# Reading an antibody interface with a PilZ domain

The binder covers a patch of strands, loops and a C-terminal helix on a PilZ domain-containing protein from Sphingomonadales, where exposed hydrophobic side chains lie among histidines and charged residues.

Target: MQDHHSLGAARRATRLKLFEPVLLRVQGLPVRAHLLDLSMTGALAHSDSPPQVGDHVVIEASALSVAGRVMWVRAKRFGVHFDLPLPQFTVDRVVRGD

Starting antibody Fv: VH: QVQLQESGPGLVKPSETLSLTCTVSGFSIYDYTIHWVRQAPGKGLEWLGVIAADGDSRYNTPFTSRLTISVDTSKNQFSLKLSSVTAADTAVYYCARGKNLTLDHWGQGTLVTVSS VL: EIVLTQSPDFQSVTPKEKVTITCRASQSVRTKLHWYQQKPDQSPKLLIKHASILQSGIPSRFSGSGSGTDFTLTINSLEAEDAATYYCQQSFGDPWTFGQGTKLEIK

Numbering is sequential along each chain. Binder residues are marked VH or VL, and all others are the target's. Initially, VH CDR-H2 covers Phe19, His34 and His46, CDR-H3 reaches Glu20 and the helix around Val95, and VL meets Lys17 and Arg96.

Both the structures and the effects of each change are computed predictions, not measurements. Each mutant is built on the running best, beginning with the starting design.

## VL F92Y

Following VL F92Y, the binder is predicted to bind about as strongly as before. VL Phe92 in CDR-L3 has no consistent partner, and tyrosine only grazes Arg15, Leu16 and Lys17. The hydroxyl seems to add little, and phenylalanine stays.

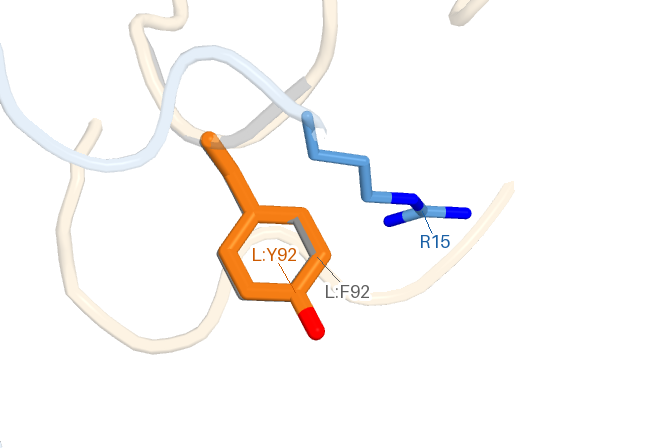
VL F92Y near Arg15, with the old binder overlaid on the new pose (old side chain gray, new orange, target blue). Throughout, dashed lines are the polar contacts of just the one model drawn; only those that persist from model to model count as bonds in the text.

## VL K49E and H50L

VL K49E with H50L gives a large predicted affinity loss. VL His50 in CDR-L2 rests against Arg96, which framework VL Lys49 brushes. The mutant cannot be placed reliably, so neither the lost ring nor the reversed charge can be singled out.

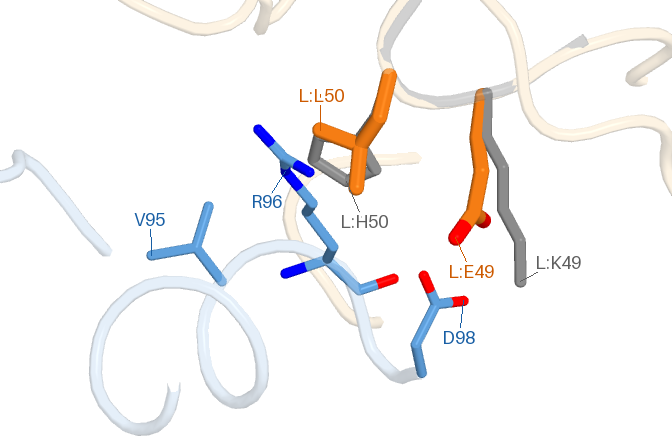
VL K49E and H50L laid onto the earlier pose, beside Val95, Arg96 and Asp98.

## VH V50E

VH V50E is expected to leave the binder far less able to bind. VH Val50 in CDR-H2 lies against Phe19. No dependable pose emerges with glutamate, plausibly because burying a charge beside that hydrophobic ring is costly.

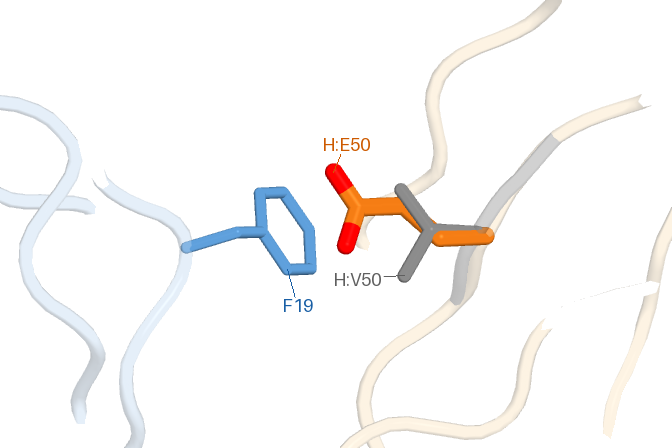
VH V50E beside Phe19.

## VL R30T

My guess from the prediction is that VL R30T strengthens binding. VL Arg30 in CDR-L1 skims Leu16 and Asp92. Threonine makes no lasting contact, but VL Asp94 now settles against Leu16, so the benefit may be indirect. This becomes the running best.

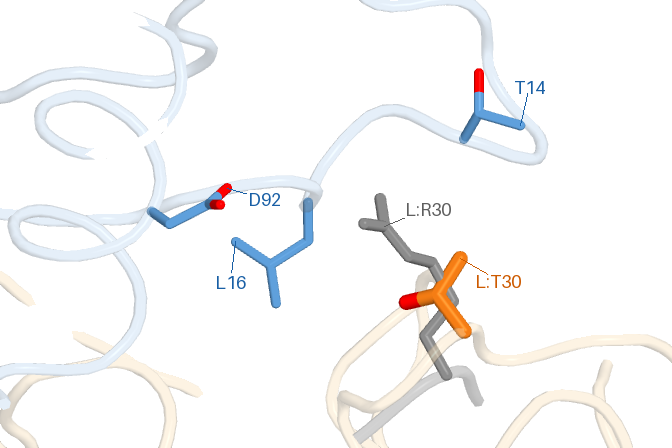
VL R30T with Thr14, Leu16 and Asp92.

## VH Y30E and D31F

Relative to the running best, VH Y30E with D31F makes a far poorer predicted binder. In CDR-H1, VH Tyr30 leans on Arg32 and VH Asp31 grazes Pro21. Losing an aromatic face against arginine may matter, but the mutant's placement is uncertain and the changes are not separated.

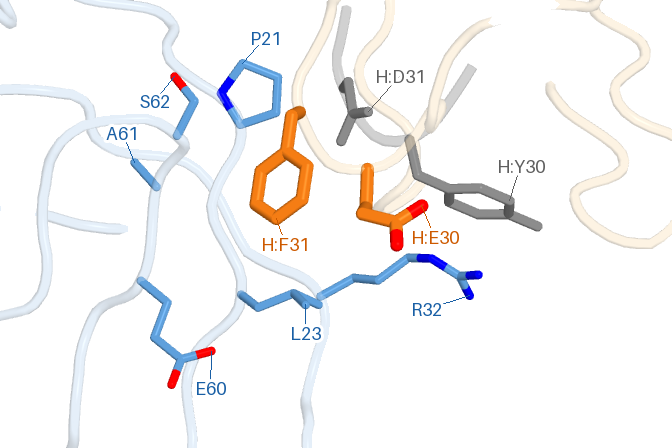
VH Y30E and D31F amid target residues including Pro21, Arg32 and Glu60.

## VL F92Y alongside VL Thr30

Following VL F92Y on this background, modelled binding is about as strong as before. Phenylalanine brushes Leu16, whereas tyrosine lies against Arg15 and hydrogen-bonds to it. Leu16 also trades VL Trp96 for VH Arg58. An extra hydrogen bond need not bring a net gain, and the change is not kept.

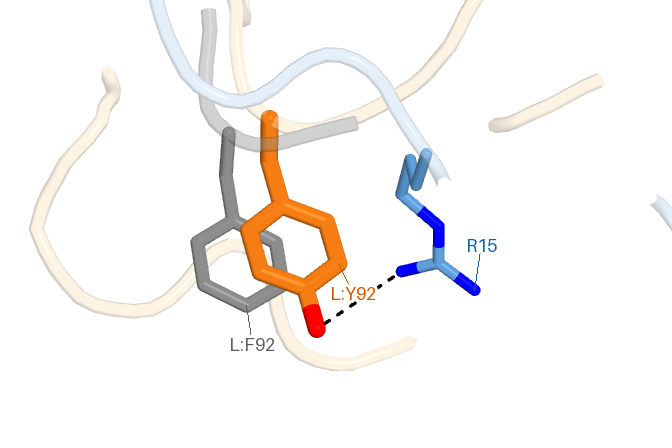
VL F92Y beside Arg15.

## VH N100R and VL H50I

VH N100R with VL H50I brings a steep drop in predicted affinity. VH Asn100 in CDR-H3 makes backbone hydrogen bonds with Glu20 and Val94 and nestles against Arg96 and Gly97, while VL His50 covers Val95 and Arg96. The mutant has no trustworthy pose. Arginine may be too long for this niche, though either change could be responsible.

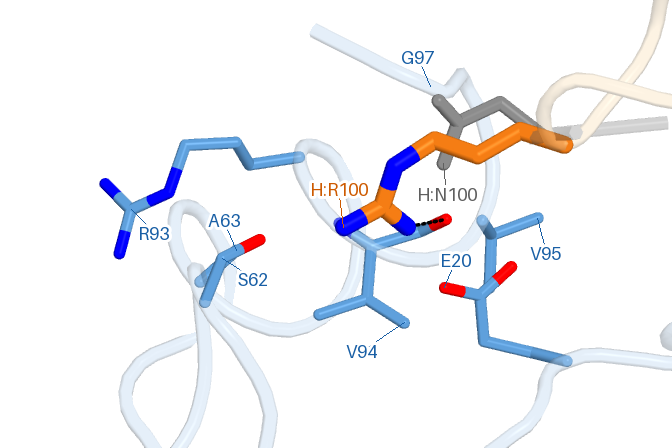
VH N100R with target residues including Glu20, Val94, Val95 and Gly97.

## VL K32I and Q55L

VL K32I with Q55L is predicted to leave the binder far better able to bind. In CDR-L1, VL Lys32 lightly touches Lys17 and Val95, and isoleucine lightly touches Leu16 and Val95. VL position 55 in CDR-L2 has no regular contact in either form.

Elsewhere, VH Asp54 reaches Asp48, and VH Arg58 leaves the like-charged Arg77 and hydrogen-bonds to the Leu18 backbone, while VL Asp94 and VL Trp96 release Leu16. Removing a positive charge near Lys17 plausibly helps, but neither change is tested alone. Both carry forward.

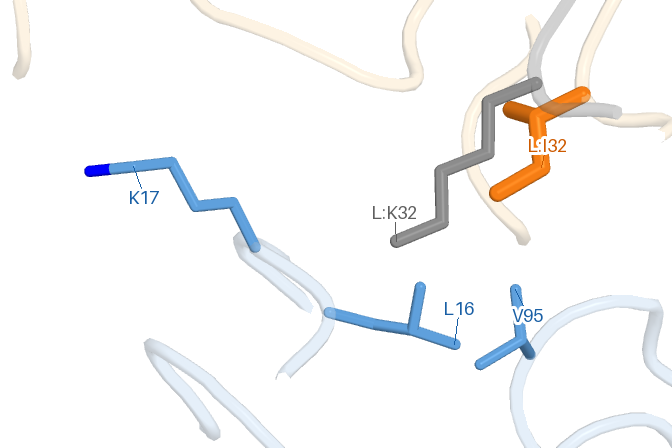
VL K32I among Leu16, Lys17 and Val95.

## VH D31Y and VL I53V

My reading of the prediction is that VH D31Y with VL I53V greatly weakens binding. VH Asp31 skims Pro21, and the bulkier tyrosine merely skims Pro21 and Arg32. VL Ile53 in CDR-L2 rests on Arg96, a contact the shorter valine loses. VH Asp54 also leaves Asp48, so reduced packing may contribute.

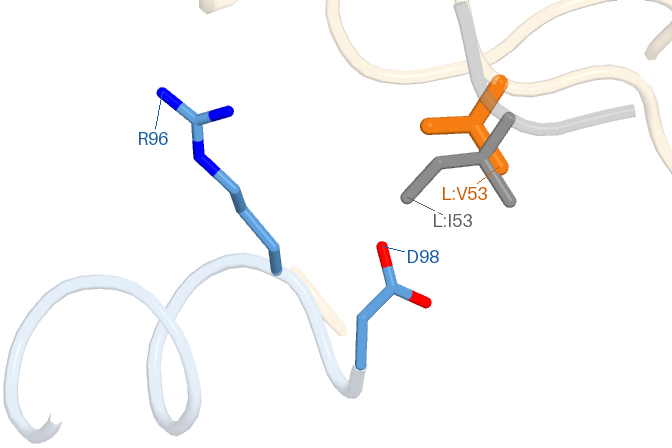
VL I53V near Arg96 and Asp98.

## VH Y32G and K99V

Against the running best, VH Y32G with K99V makes a much poorer modelled binder. VH position 32 in CDR-H1 grazes Pro21 either way. VH Lys99 in CDR-H3 forms a salt bridge with Glu20, which valine hardly reaches. The lost charge pair is a likely cause, although glycine could also loosen its loop.

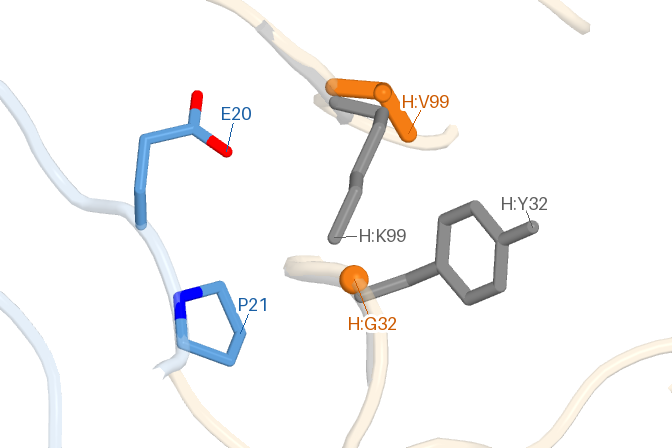
VH Y32G and K99V beside Glu20 and Pro21.

## VH T33D and D56Y

Following VH T33D and D56Y, the binder is predicted to bind far more weakly. VH Thr33 in CDR-H1 covers Phe19 and Pro21, while VH Asp56 in CDR-H2 meets Phe19 and His46 and hydrogen-bonds to His34. The mutant docks differently, with both new residues on Phe89 and the tyrosine also on Arg93 and Arg96. This suggests that the pair no longer fits around Phe19.

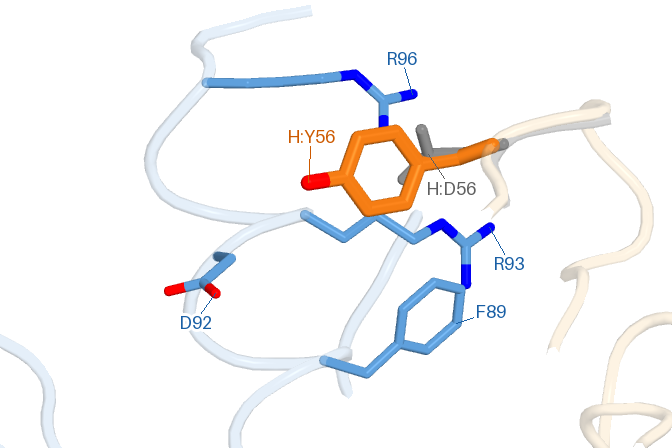
VH D56Y with Phe89, Asp92, Arg93 and Arg96, the old binder overlaid on the new pose.

## VL D94Y

VL D94Y yields rough parity in predicted affinity. VL Asp94 in CDR-L3 only brushes Lys17, whereas tyrosine lies along it and hydrogen-bonds to the Leu18 backbone. However, VH Arg58 loses its own bond to that backbone and its contact with Phe19. The exchange appears to cancel out, and aspartate stays.

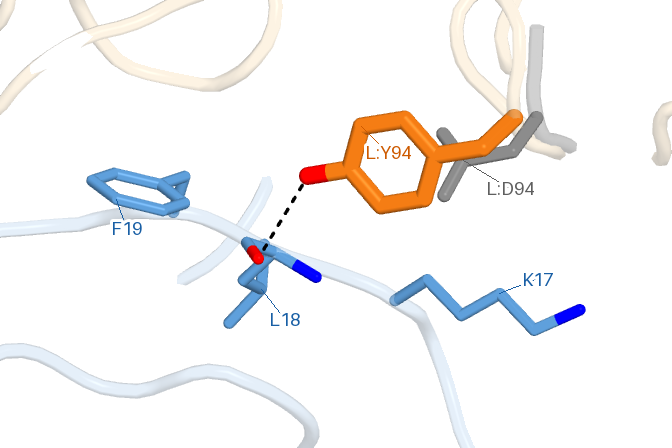
VL D94Y with Lys17, Leu18 and Phe19.

## VH D56I

VH D56I is expected to leave the binder much less able to bind. Isoleucine retains Phe19 and His46 and adds Leu36, but cannot make aspartate's hydrogen bond to His34. Packing also lapses between VH Thr33 and Pro21, VH Asp54 and Asp48, and VH Lys99 and Glu20. This single change suggests that hydrophobic contact cannot replace the carboxylate here.

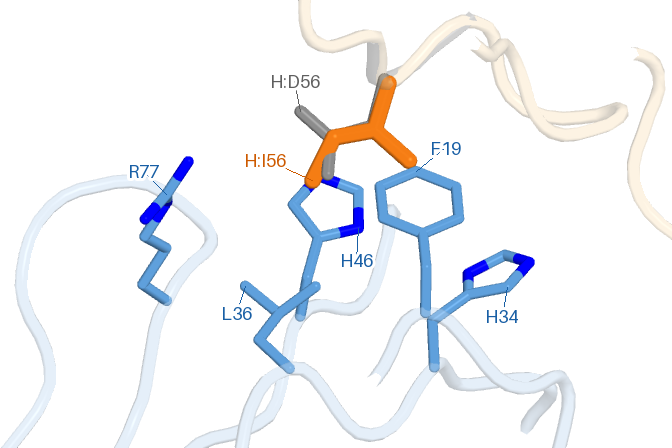
VH D56I among Phe19, His34, Leu36, His46 and Arg77.

## VH I51Y and VL T30R

My guess, given the prediction, is that VH I51Y with VL T30R strengthens binding. VH Ile51 in CDR-H2 grazes Phe19, while tyrosine has no stable target contact. The restored VL Arg30 skims Leu16, where threonine had no partner.

These contacts explain little, but the pose shifts. VH Tyr30 gains packing and a backbone hydrogen bond with His34, plus a hydrogen bond to Asp48. Meanwhile VH Thr33 leaves Pro21, VH Val50 leaves Phe19, and VH Asp54 loses its hydrogen bond to His46. Since the opposite VL change helped earlier, VH Tyr51 may be reseating the loops, though it is not tested alone. Both changes carry forward.

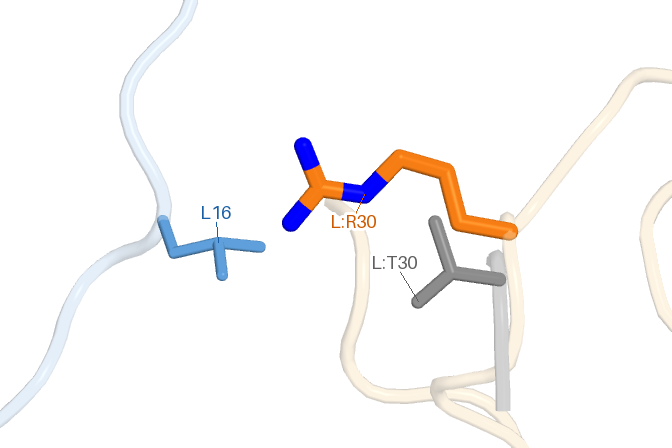
VL T30R beside Leu16.

## VH Y30W and N100D

Compared with the running best, VH Y30W with N100D makes a far poorer predicted binder. VH Tyr30 holds Arg32, His34 and Asp48, and VH Asn100 links Glu20 with the Val94 and Val95 backbone. In the shifted pose, neither replacement keeps a partner. Salt bridges from VH Asp31 to Arg32 and VH Asp56 to Arg77 also vanish. Added bulk, added charge or both may be responsible.

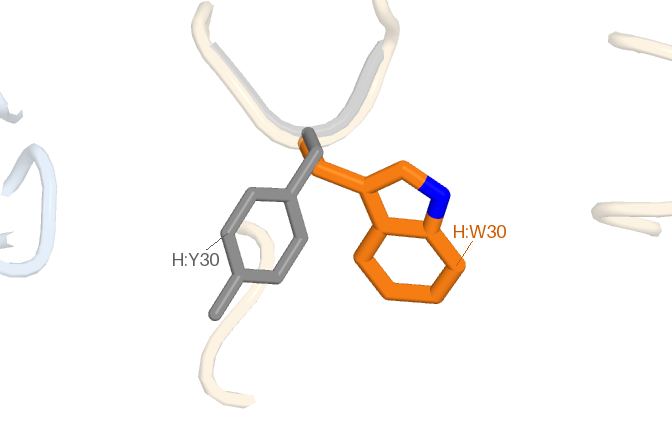
VH Y30W, with the old binder overlaid on the new pose.

## VH K99H and VL K49G

VH K99H with VL K49G produces a large computed affinity loss. VH Lys99 pairs with Glu20, and VL Lys49 now hydrogen-bonds to the backbone of Arg96 and Gly97. Neither replacement holds the target, and VH Asn100 loses its bonds to Glu20 and Val94. Both sites probably benefit from lysine's reach and charge.

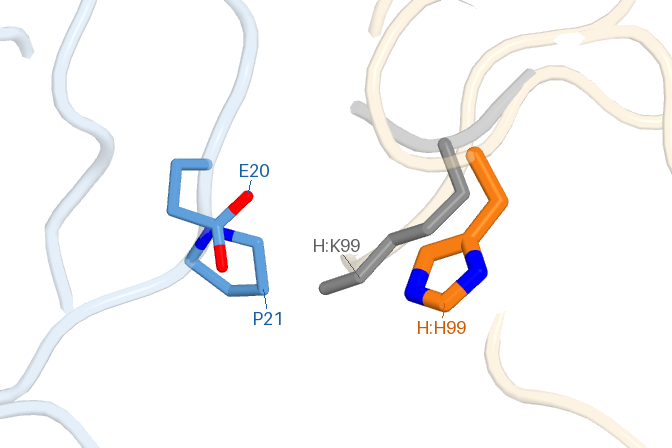
VH K99H near Glu20 and Pro21.

## VH D54E and D56T

Following VH D54E and D56T, predicted binding is far weaker. Both CDR-H2 aspartates form salt bridges with Arg77. VH Glu54 keeps its bridge and its contacts with Phe19 and His46, adding Leu36, but VH Thr56 has no firm contact. VH Tyr30 also loses its bond to Asp48. The result fits a need for VH Asp56, without clearing the longer glutamate.

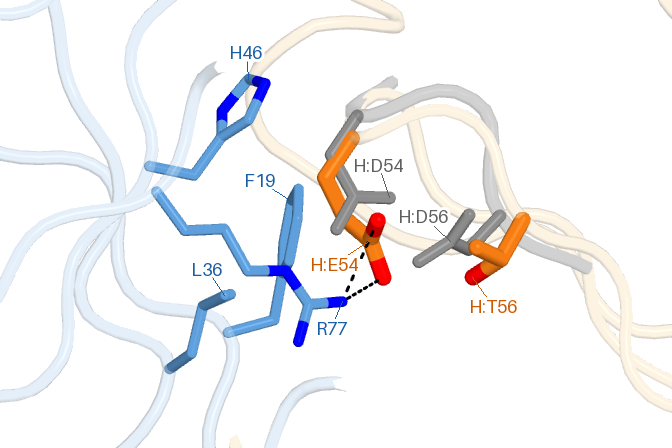
VH D54E and D56T with Phe19, Leu36, His46 and Arg77.

## VL R30K and F92D

VL R30K with F92D is predicted to leave the binder less able to bind. VL Arg30 grazes Leu16, and VL Phe92 now rests on it. In the mutant, lysine sits near the like-charged Arg15, while aspartate makes a backbone hydrogen bond with Arg15. New contacts elsewhere with Thr14, Arg15 and Lys17 apparently cannot offset the repulsion, the reduced cover on Leu16 and a lost bond from VH Tyr30 to Asp48.

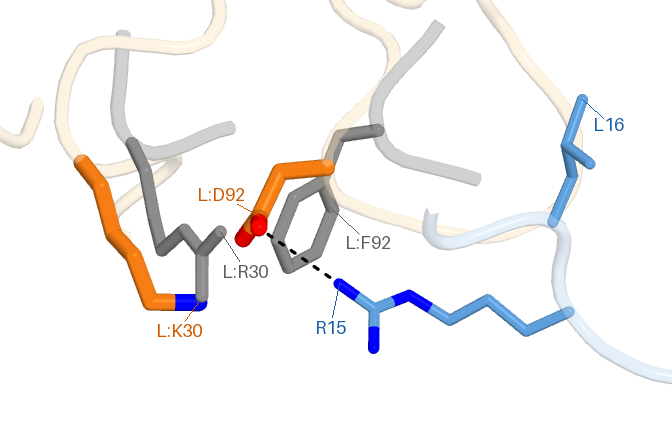
VL R30K and F92D beside Arg15 and Leu16.

## The design with VH I51Y, VL K32I and VL Q55L

The overall best carries these three changes, with VL position 30 back at its original arginine. It is predicted to bind far better than the start, and its interface is modelled with confidence.

Final sequence: VH: QVQLQESGPGLVKPSETLSLTCTVSGFSIYDYTIHWVRQAPGKGLEWLGVYAADGDSRYNTPFTSRLTISVDTSKNQFSLKLSSVTAADTAVYYCARGKNLTLDHWGQGTLVTVSS VL: EIVLTQSPDFQSVTPKEKVTITCRASQSVRTILHWYQQKPDQSPKLLIKHASILLSGIPSRFSGSGSGTDFTLTINSLEAEDAATYYCQQSFGDPWTFGQGTKLEIK

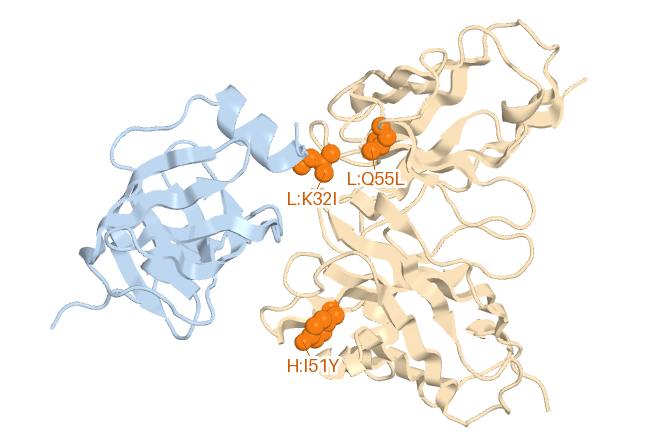
The final complex, with the target pale blue, the binder pale orange and side chains that differ from the start as orange spheres.

## What this target wants

The predictions favor small, uncharged residues against Phe19, supplied by VH Thr33, VH Ala52 and VH Ala53. Around them, they favor matched charges: VH Lys99 for Glu20, VH Asp54 and VH Asp56 for Arg77, and VH Asp31 for Arg32. VH Tyr30 offers a ring and hydrogen bonds to the patch formed by Arg32, His34 and Asp48.

At the helix end, the favored partners are a compact, neutral VH Asn100 and a long VL Lys49 for backbone hydrogen bonds, with VL His50 and VL Ile53 against Arg96. Leu16 suits hydrophobic cover from VH Leu101, VL Ile32 and VL Phe92.

The clearest things to avoid are glutamate at VH position 50 and isoleucine in place of VH Asp56. Paired changes also argue, less directly, against replacing VH Tyr30, VH Lys99, VH Asn100, VL Lys49 or VL His50. Tyrosine at VL position 92 or 94 adds contacts without a predicted gain, so judge each change by what happens across the whole interface.